Side-chain replacements in a nanobody against a Phytophthora parasitica protein

The target is a DNA primase/nucleoside triphosphatase C-terminal domain-containing protein from Phytophthora parasitica, possibly just one domain of it. The site is largely helical and mixes hydrophobic with charged side chains.

Target sequence: MTTASNEGIVNYVNELKESGLNGIVHTESQGQYRVERDIMYQHYQRWCETAGEVPDKRSKFCEKLSKLDKRITFKRYKESGATPYGFFFPIDFNQV

The binder is a 120-residue nanobody that starts as: DVQLVESGGGLVQAGGSLGLSCAASGTISSINIVGWYRQAPGKQREMVATSFSTGDTDYADSAKGRFTISRDNAKNTVYLQMNSLKPEDTAVYYCNYLILDSNNRYRFYWGQGTQVTVSS

Here is the predicted structure of the unmutated complex.
């Protein structure tokens, strides 16, 4: 078993660029797609199991994902009196 | 294609310093992450330092305070300044570039490695 590295999360982002957010619960908001933090992390974890990758812990995943691709942002948003965290993607994230 | 050329390795006494560099050449559209990894005999390759396109850096605990990664995007070159070297730092050091290709996919490139040997 290898030590966690950037390769796993990079491969995950490449898969997102290929498949888009199909199969991930998301909301279109203000011209972007938004995925709630724990939904995103759970999808990443399931992907890692299938791909044979060792997942980063949630805090490290959230840190790395937003640093990996400048078009992905990680921030709080307002929803029904709460301010959850989410990942925001441009609508054309899986386009050239 | 992309070619990486590492330099700066060698033999140094404990407590000394070395500067490594890694220049990328070839067809380069966009460099996102650059980093240094090392592999000592009988051990797994480990991350030493990472520089993100945002300007943020990340270091292994064993390197913090002693090693500094820097990059010159105009020259497509990444550097690793290693100070206060210890025999435990003896390893082959590899540079790693993450480049966004024309199909909007990230692709890894690795150097061939440069030997760093720290004598006690």
């Amino acid at each position: 078993m290898t030590t966690a590295s950037n390769e796993g999360i990079v491969n995950y982002v490449n898969e997102l660029k290929e498949s888009g957010l199909n199969g991930i619960v998301h909301t279109e908001s203000q011209g972007q797609y938004r995925v709630e933090r724990d939904i995103m992390y759970q999808h990443y974890q399931r992907w890692c199991e299938t791909a044979g990758e060792v997942p980063d812990k949630r805090s490290k995943f959230c840190e790395k994902l937003s640093k990996l691709d400048k078009r992905i942002t990680f921030k709080r948003y307002k929803e029904s009196g709460a301010t959850p965290y989410g990942f925001f993607f441009p609508i054309d994230f899986n386009q050239v | 294609d992309v070619q990486l050329v590492e330099s700066g390795g060698g033999l140094v006494q404990a407590g000394g310093s070395l500067g490594l560099s890694c220049a990328a050449s070839g067809t380069i559209s966009s460099i996102n992450i650059v980093g240094w990894y090392r592999q000592a005999p009988g051990k797994q390759r480990e991350m030493v330092a990472t520089s993100f396109s945002t300007g943020d850096t990340d270091y292994a605990d064993s390197a913090k305070g002693r090693f500094t990664i820097s990059r010159d995007n105009a020259k497509n070159t990444v550097y690793l300044q290693m100070n206060s070297l210890k025999p435990e730092d003896t390893a082959v050091y590899y540079c790693n570039y993450l480049i966004l290709d024309s199909n909007n996919r990230y692709r890894f490139y690795w150097g061939q490695g440069t030997q760093v040997t720290v004598s006690s």

Numbering runs sequentially along each chain and follows no antibody scheme. All structures and outcomes here are computed predictions, untested by experiment.

At the outset, the binder's CDR3 lies against target Val10, Val13, Asn14 and Lys17, while CDR1 and CDR2 meet target Leu68 and Lys67. Each mutant is built on, and compared with, the best design so far, the incumbent.

L98R replaces a CDR3 leucine that rests against target Val10. The mutant is predicted to engage the target less tightly than the starting design. It has no reliable placement, perhaps because a long, charged side chain suits this hydrophobic spot poorly.

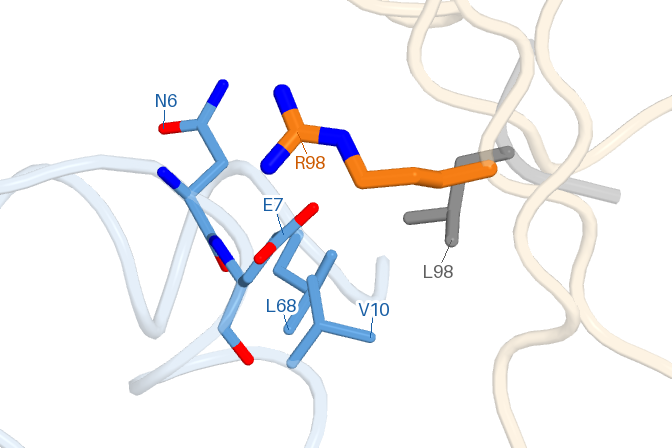
L98R overlaid on the incumbent's pose, with the old side chain gray, the new one orange, and target Asn6, Glu7, Val10 and Leu68 blue. The close-ups each come from a single predicted structure, whose polar contacts are dashed; the discussion ignores those that don't recur across predictions.

S102P changes a CDR3 serine that grazes target Val96. With this replacement, engagement will likely be preserved. Proline makes no lasting contact, suggesting that little is at stake here, and the incumbent stays.

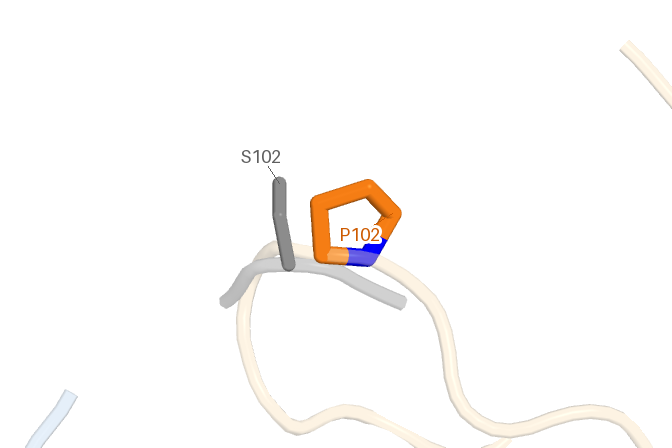
S102P, with no target residue near enough to be drawn.

R107V replaces a CDR3 arginine that has no stable contact with the target. The mutant is expected to stick better and becomes the incumbent. Valine finds no steady partner either, and binder Tyr106 loses a hydrogen bond to the backbone of target Leu68, so the contacts do not explain the gain.

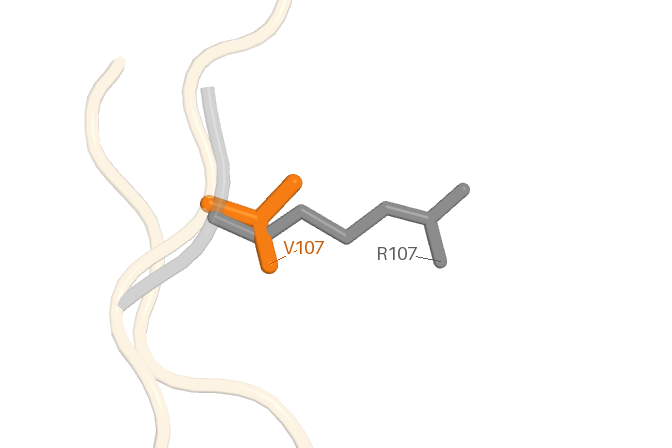
R107V, with no target residue close enough to show.

L98D puts aspartate in place of the leucine lying on target Val10. Predicted binding is greatly reduced, and the binder adopts no dependable pose. Since both charges fare worse than leucine, the position probably needs a nonpolar side chain.

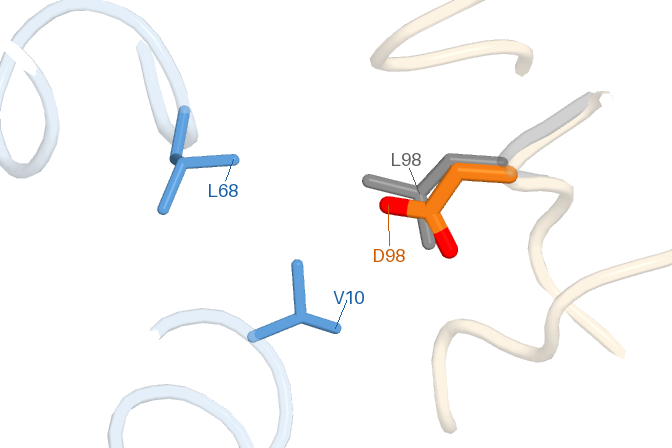
L98D overlaid on the incumbent's pose, beside target Val10 and Leu68.

R105S shortens a CDR3 arginine that leans on target Asn14 and forms a salt bridge with Glu18. Modelled binding rises, and the replacement is carried forward. Serine only brushes Asn14, but the pose shifts. Binder Leu4, in the framework, now packs and hydrogen-bonds with target Thr2, and the backbone of binder Asn104 bonds to target Lys17. Meanwhile binder Asn32 stops packing against target Leu68, and binder Asp56 lets go of target Lys67. The benefit may come from this reseating more than from serine's own contact.

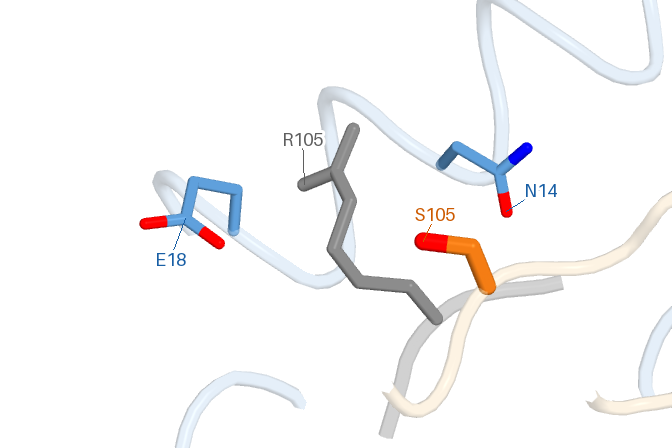
R105S with target Asn14 and Glu18.

Y106F removes the hydroxyl from a CDR3 tyrosine that sits against target Val13, Lys17 and Asp69. Its side chain hydrogen-bonds to that aspartate, and its backbone to target Asn6 and Asn14. The replacement appears strongly unfavorable to predicted binding, leaving no well-defined complex. Phenylalanine keeps the ring, so the hydroxyl's bond to Asp69 is probably an anchor.

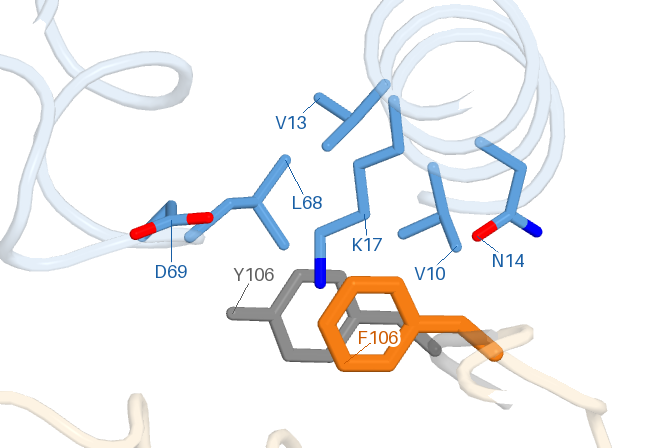
Y106F among target Val10, Val13, Asn14, Lys17, Leu68 and Asp69.

I33K alters a CDR1 isoleucine in light contact with target Lys67 and Leu68. The mutant is predicted to engage far less tightly than the incumbent and cannot be placed with confidence. A positive charge next to target Lys67 is a plausible cause.

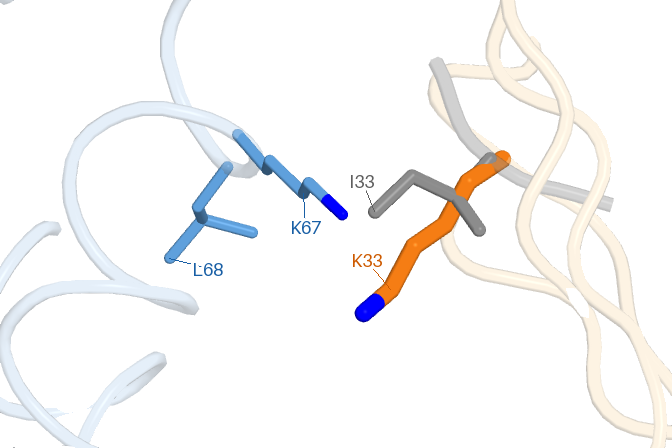
I33K beside target Lys67 and Leu68.

N104W enlarges a CDR3 asparagine that hydrogen-bonds to the backbone of target Val96 and, through its own backbone, to target Lys17. Engagement will likely be severely impaired. Tryptophan keeps the Lys17 bond and lies against Val96 without bonding to it. The lost polar contact or the added bulk may be responsible, though the penalty is large for so modest a change in contacts.

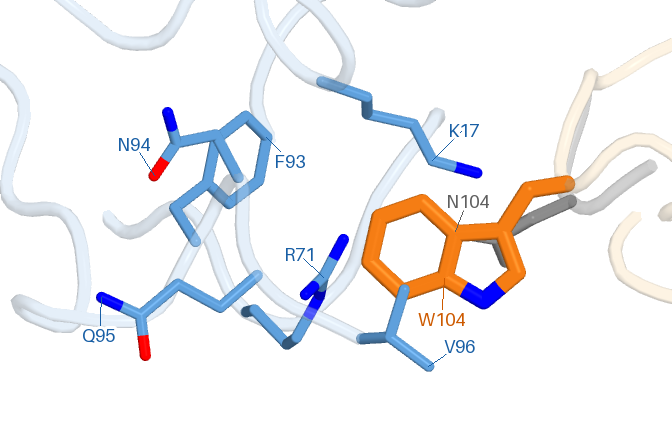
N104W with target Lys17, Arg71, Phe93, Asn94, Gln95 and Val96.

F108Q replaces a CDR3 phenylalanine that covers target Val10 while its backbone bonds to target Ser5 and Asn6. This mutant is expected to stick better than the incumbent and takes its place. Glutamine retains those contacts, adds packing against target Asn6 and Glu7, and hydrogen-bonds to both the backbone and side chain of Glu7. A neutral amide seems to satisfy this polar edge in a way that a phenyl ring cannot.

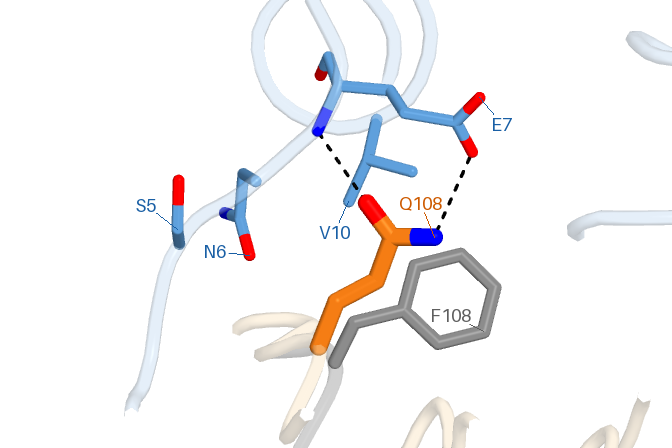
F108Q with target Ser5, Asn6, Glu7 and Val10.

D58N+Y106S+Q108Y changes a CDR2 aspartate near the like-charged target Glu63, the tyrosine bonded to target Asp69, and the glutamine bonded to target Glu7. Computed binding is sharply reduced, and no trustworthy pose emerges. Losing the tyrosine could suffice, given Y106F, but the three effects cannot be separated.

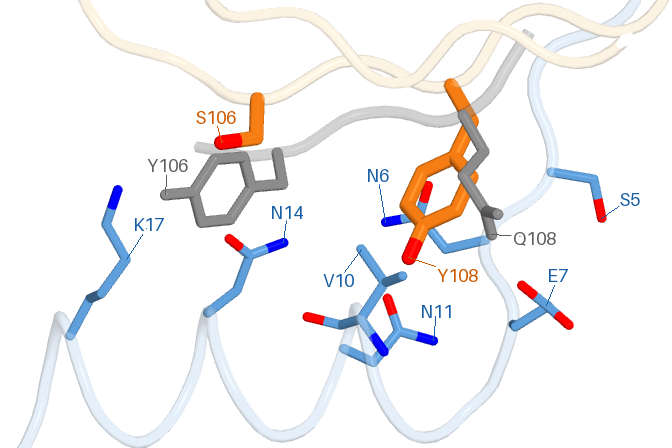
Q108Y and Y106S overlaid on the incumbent's pose, near target residues including Glu7, Val10, Asn14 and Lys17.

Q108D exchanges the glutamine that contacts target Asn6, Glu7 and Val10 for aspartate. Predicted binding drops steeply, with no settled arrangement of the two chains. Aspartate is shorter, lacks the amide's hydrogen-bond donor, and probably repels target Glu7.

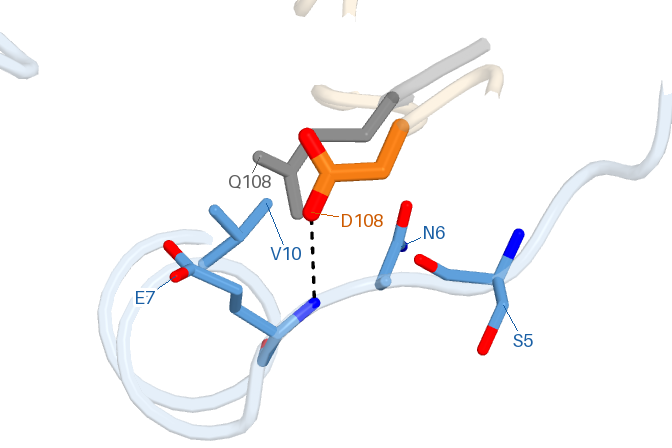
Q108D with target Ser5, Asn6, Glu7 and Val10.

I33V trims the CDR1 isoleucine, which in this incumbent rests on target Leu68. The replacement seems inconsequential for predicted binding and is not kept. Valine still reaches Leu68, although binder Gln112 loses a hydrogen bond to the backbone of target Met1. Either branched hydrophobic residue apparently serves here.

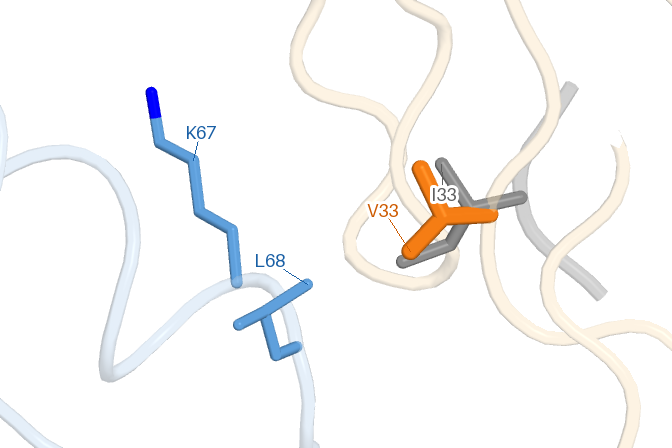
I33V beside target Lys67 and Leu68.

D58M+Y106R+V107D replaces the aspartate near target Glu63, the tyrosine bonded to target Asp69, and a CDR3 valine that now skims target Ala4 and Asn6. The mutant is predicted to engage far less tightly, and its position on the target is uncertain. Removal of binder Tyr106 is again a suspect, though the other replacements may contribute.

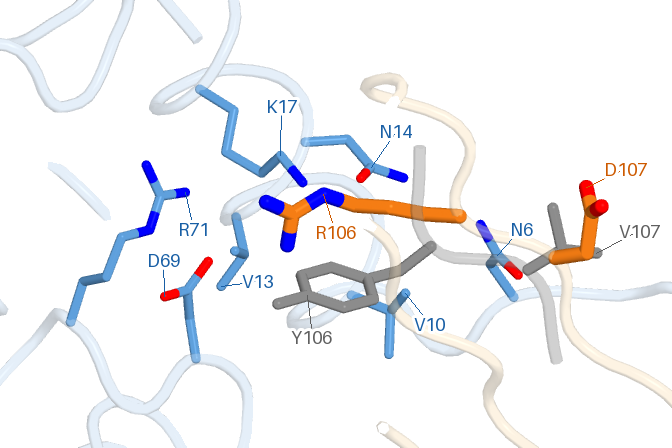
Y106R and V107D overlaid on the incumbent's pose, near target residues including Asn6, Val13, Lys17 and Asp69.

F52H changes a CDR2 phenylalanine lying against target Lys67. Engagement will likely be enhanced, and the mutant becomes the incumbent. Histidine lies against target Lys70 instead, while binder Tyr106 gains packing with target Leu68. A smaller, more polar ring may fit better beside these lysines.

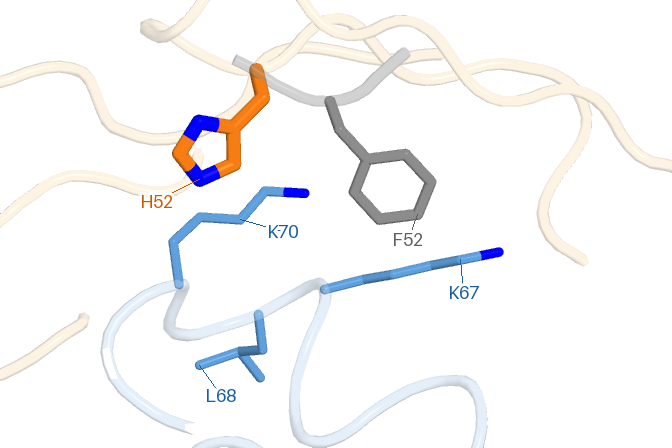
F52H with target Lys67, Leu68 and Lys70.

Y109R replaces a CDR3 tyrosine that lies across target Thr2 and Ala4. The mutant is expected to stick far worse than the incumbent. Arginine holds no steady contact, binder Leu4 loses its packing and hydrogen bond with target Thr2, and binder Gln108 loses its backbone pairing with target Ser5. The ring probably helps hold the target's N-terminal segment against the nanobody.

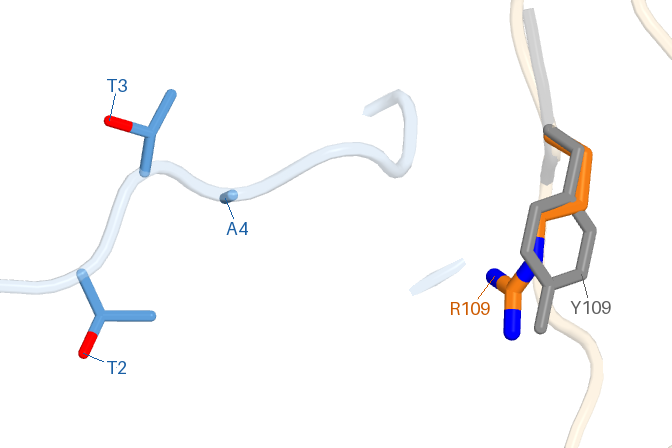
Y109R with target Thr2, Thr3 and Ala4.

T54D alters a CDR2 threonine that just reaches target Lys70. Modelled binding is essentially unaltered, so the incumbent stays. Aspartate does form a salt bridge with Lys70, but the cost of taking water away from both charges may cancel the benefit.

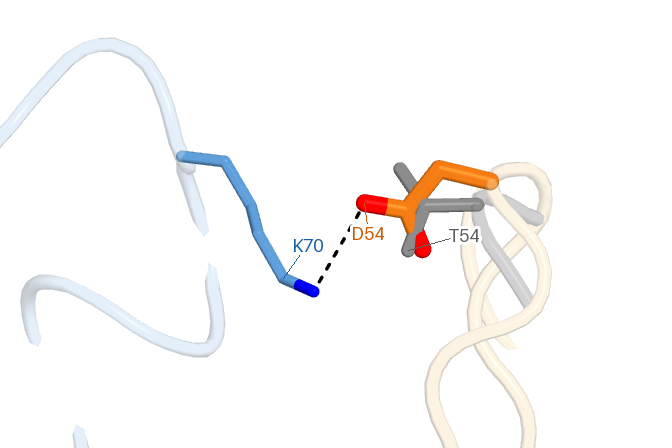
T54D beside target Lys70.

T54D+D58Y+S105R combines that same replacement with two others. In the incumbent, binder Asp58 packs and forms a salt bridge with target Lys67 while sitting near target Glu63, and binder Ser105 grazes target Asn14. Predicted binding rises, and all three are kept. Binder Asp54 pairs with target Lys70, while Tyr58 lies against both target lysines and hydrogen-bonds to Lys70. Binder Arg105 rests on target Asn14, and binder His52 gains a bond to the backbone of target Lys67. The tyrosine is a tempting explanation, since it also removes a negative charge near Glu63, but no mutant isolates it and the gain belongs to the combination.

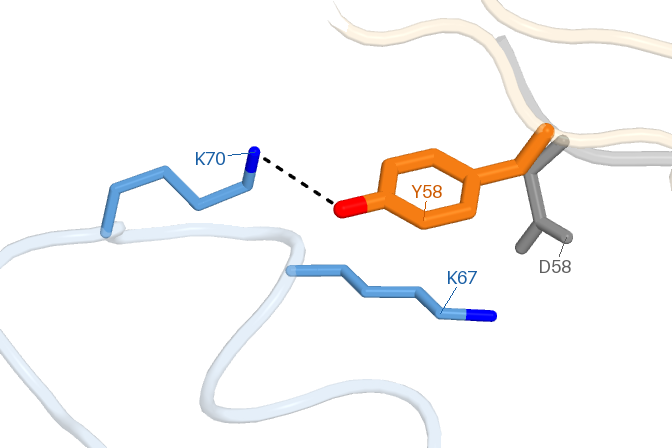
D58Y with target Lys67 and Lys70.

This mutant is the best design overall: DVQLVESGGGLVQAGGSLGLSCAASGTISSINIVGWYRQAPGKQREMVATSHSDGDTYYADSAKGRFTISRDNAKNTVYLQMNSLKPEDTAVYYCNYLILDSNNRYVQYWGQGTQVTVSS

It differs from the start by F52H+T54D+D58Y+R107V+F108Q, with position 105 back at arginine. It is predicted to bind far better than the starting design, through a confidently modelled interface.

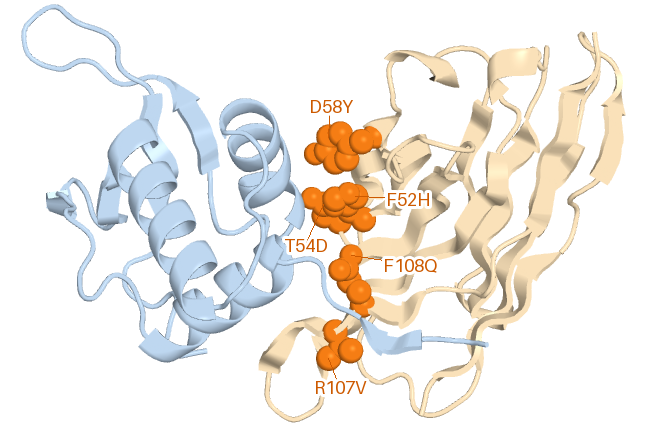
The final complex, with the target pale blue, the binder pale orange, and side chains that differ from the start as orange spheres.

The predictions favor a binder whose CDR3 carries the interface. They call for tyrosine at 106, with its ring against target Val13 and Lys17 and its hydroxyl on Asp69, and for nonpolar leucine at 98 over target Val10. Neutral amides suit 104 and 108, where they bond to target Val96 and Glu7. Tyrosine at 109 covers the target's N-terminal segment, which the binder's framework residues Leu4 and Trp110 also hold through hydrogen bonds. In CDR2, the favored surface for target Lys67 and Lys70 is histidine at 52 with the combination of aspartate at 54 and tyrosine at 58. Position 33 accepts isoleucine or valine, valine is preferred to arginine at 107, and the choice at 105 may depend on the other replacements.

The predictions argue against either charge at 98, lysine at 33, tryptophan at 104, loss of the hydroxyl at 106, aspartate at 108 and arginine at 109. They also caution that a new salt bridge need not, by itself, improve binding.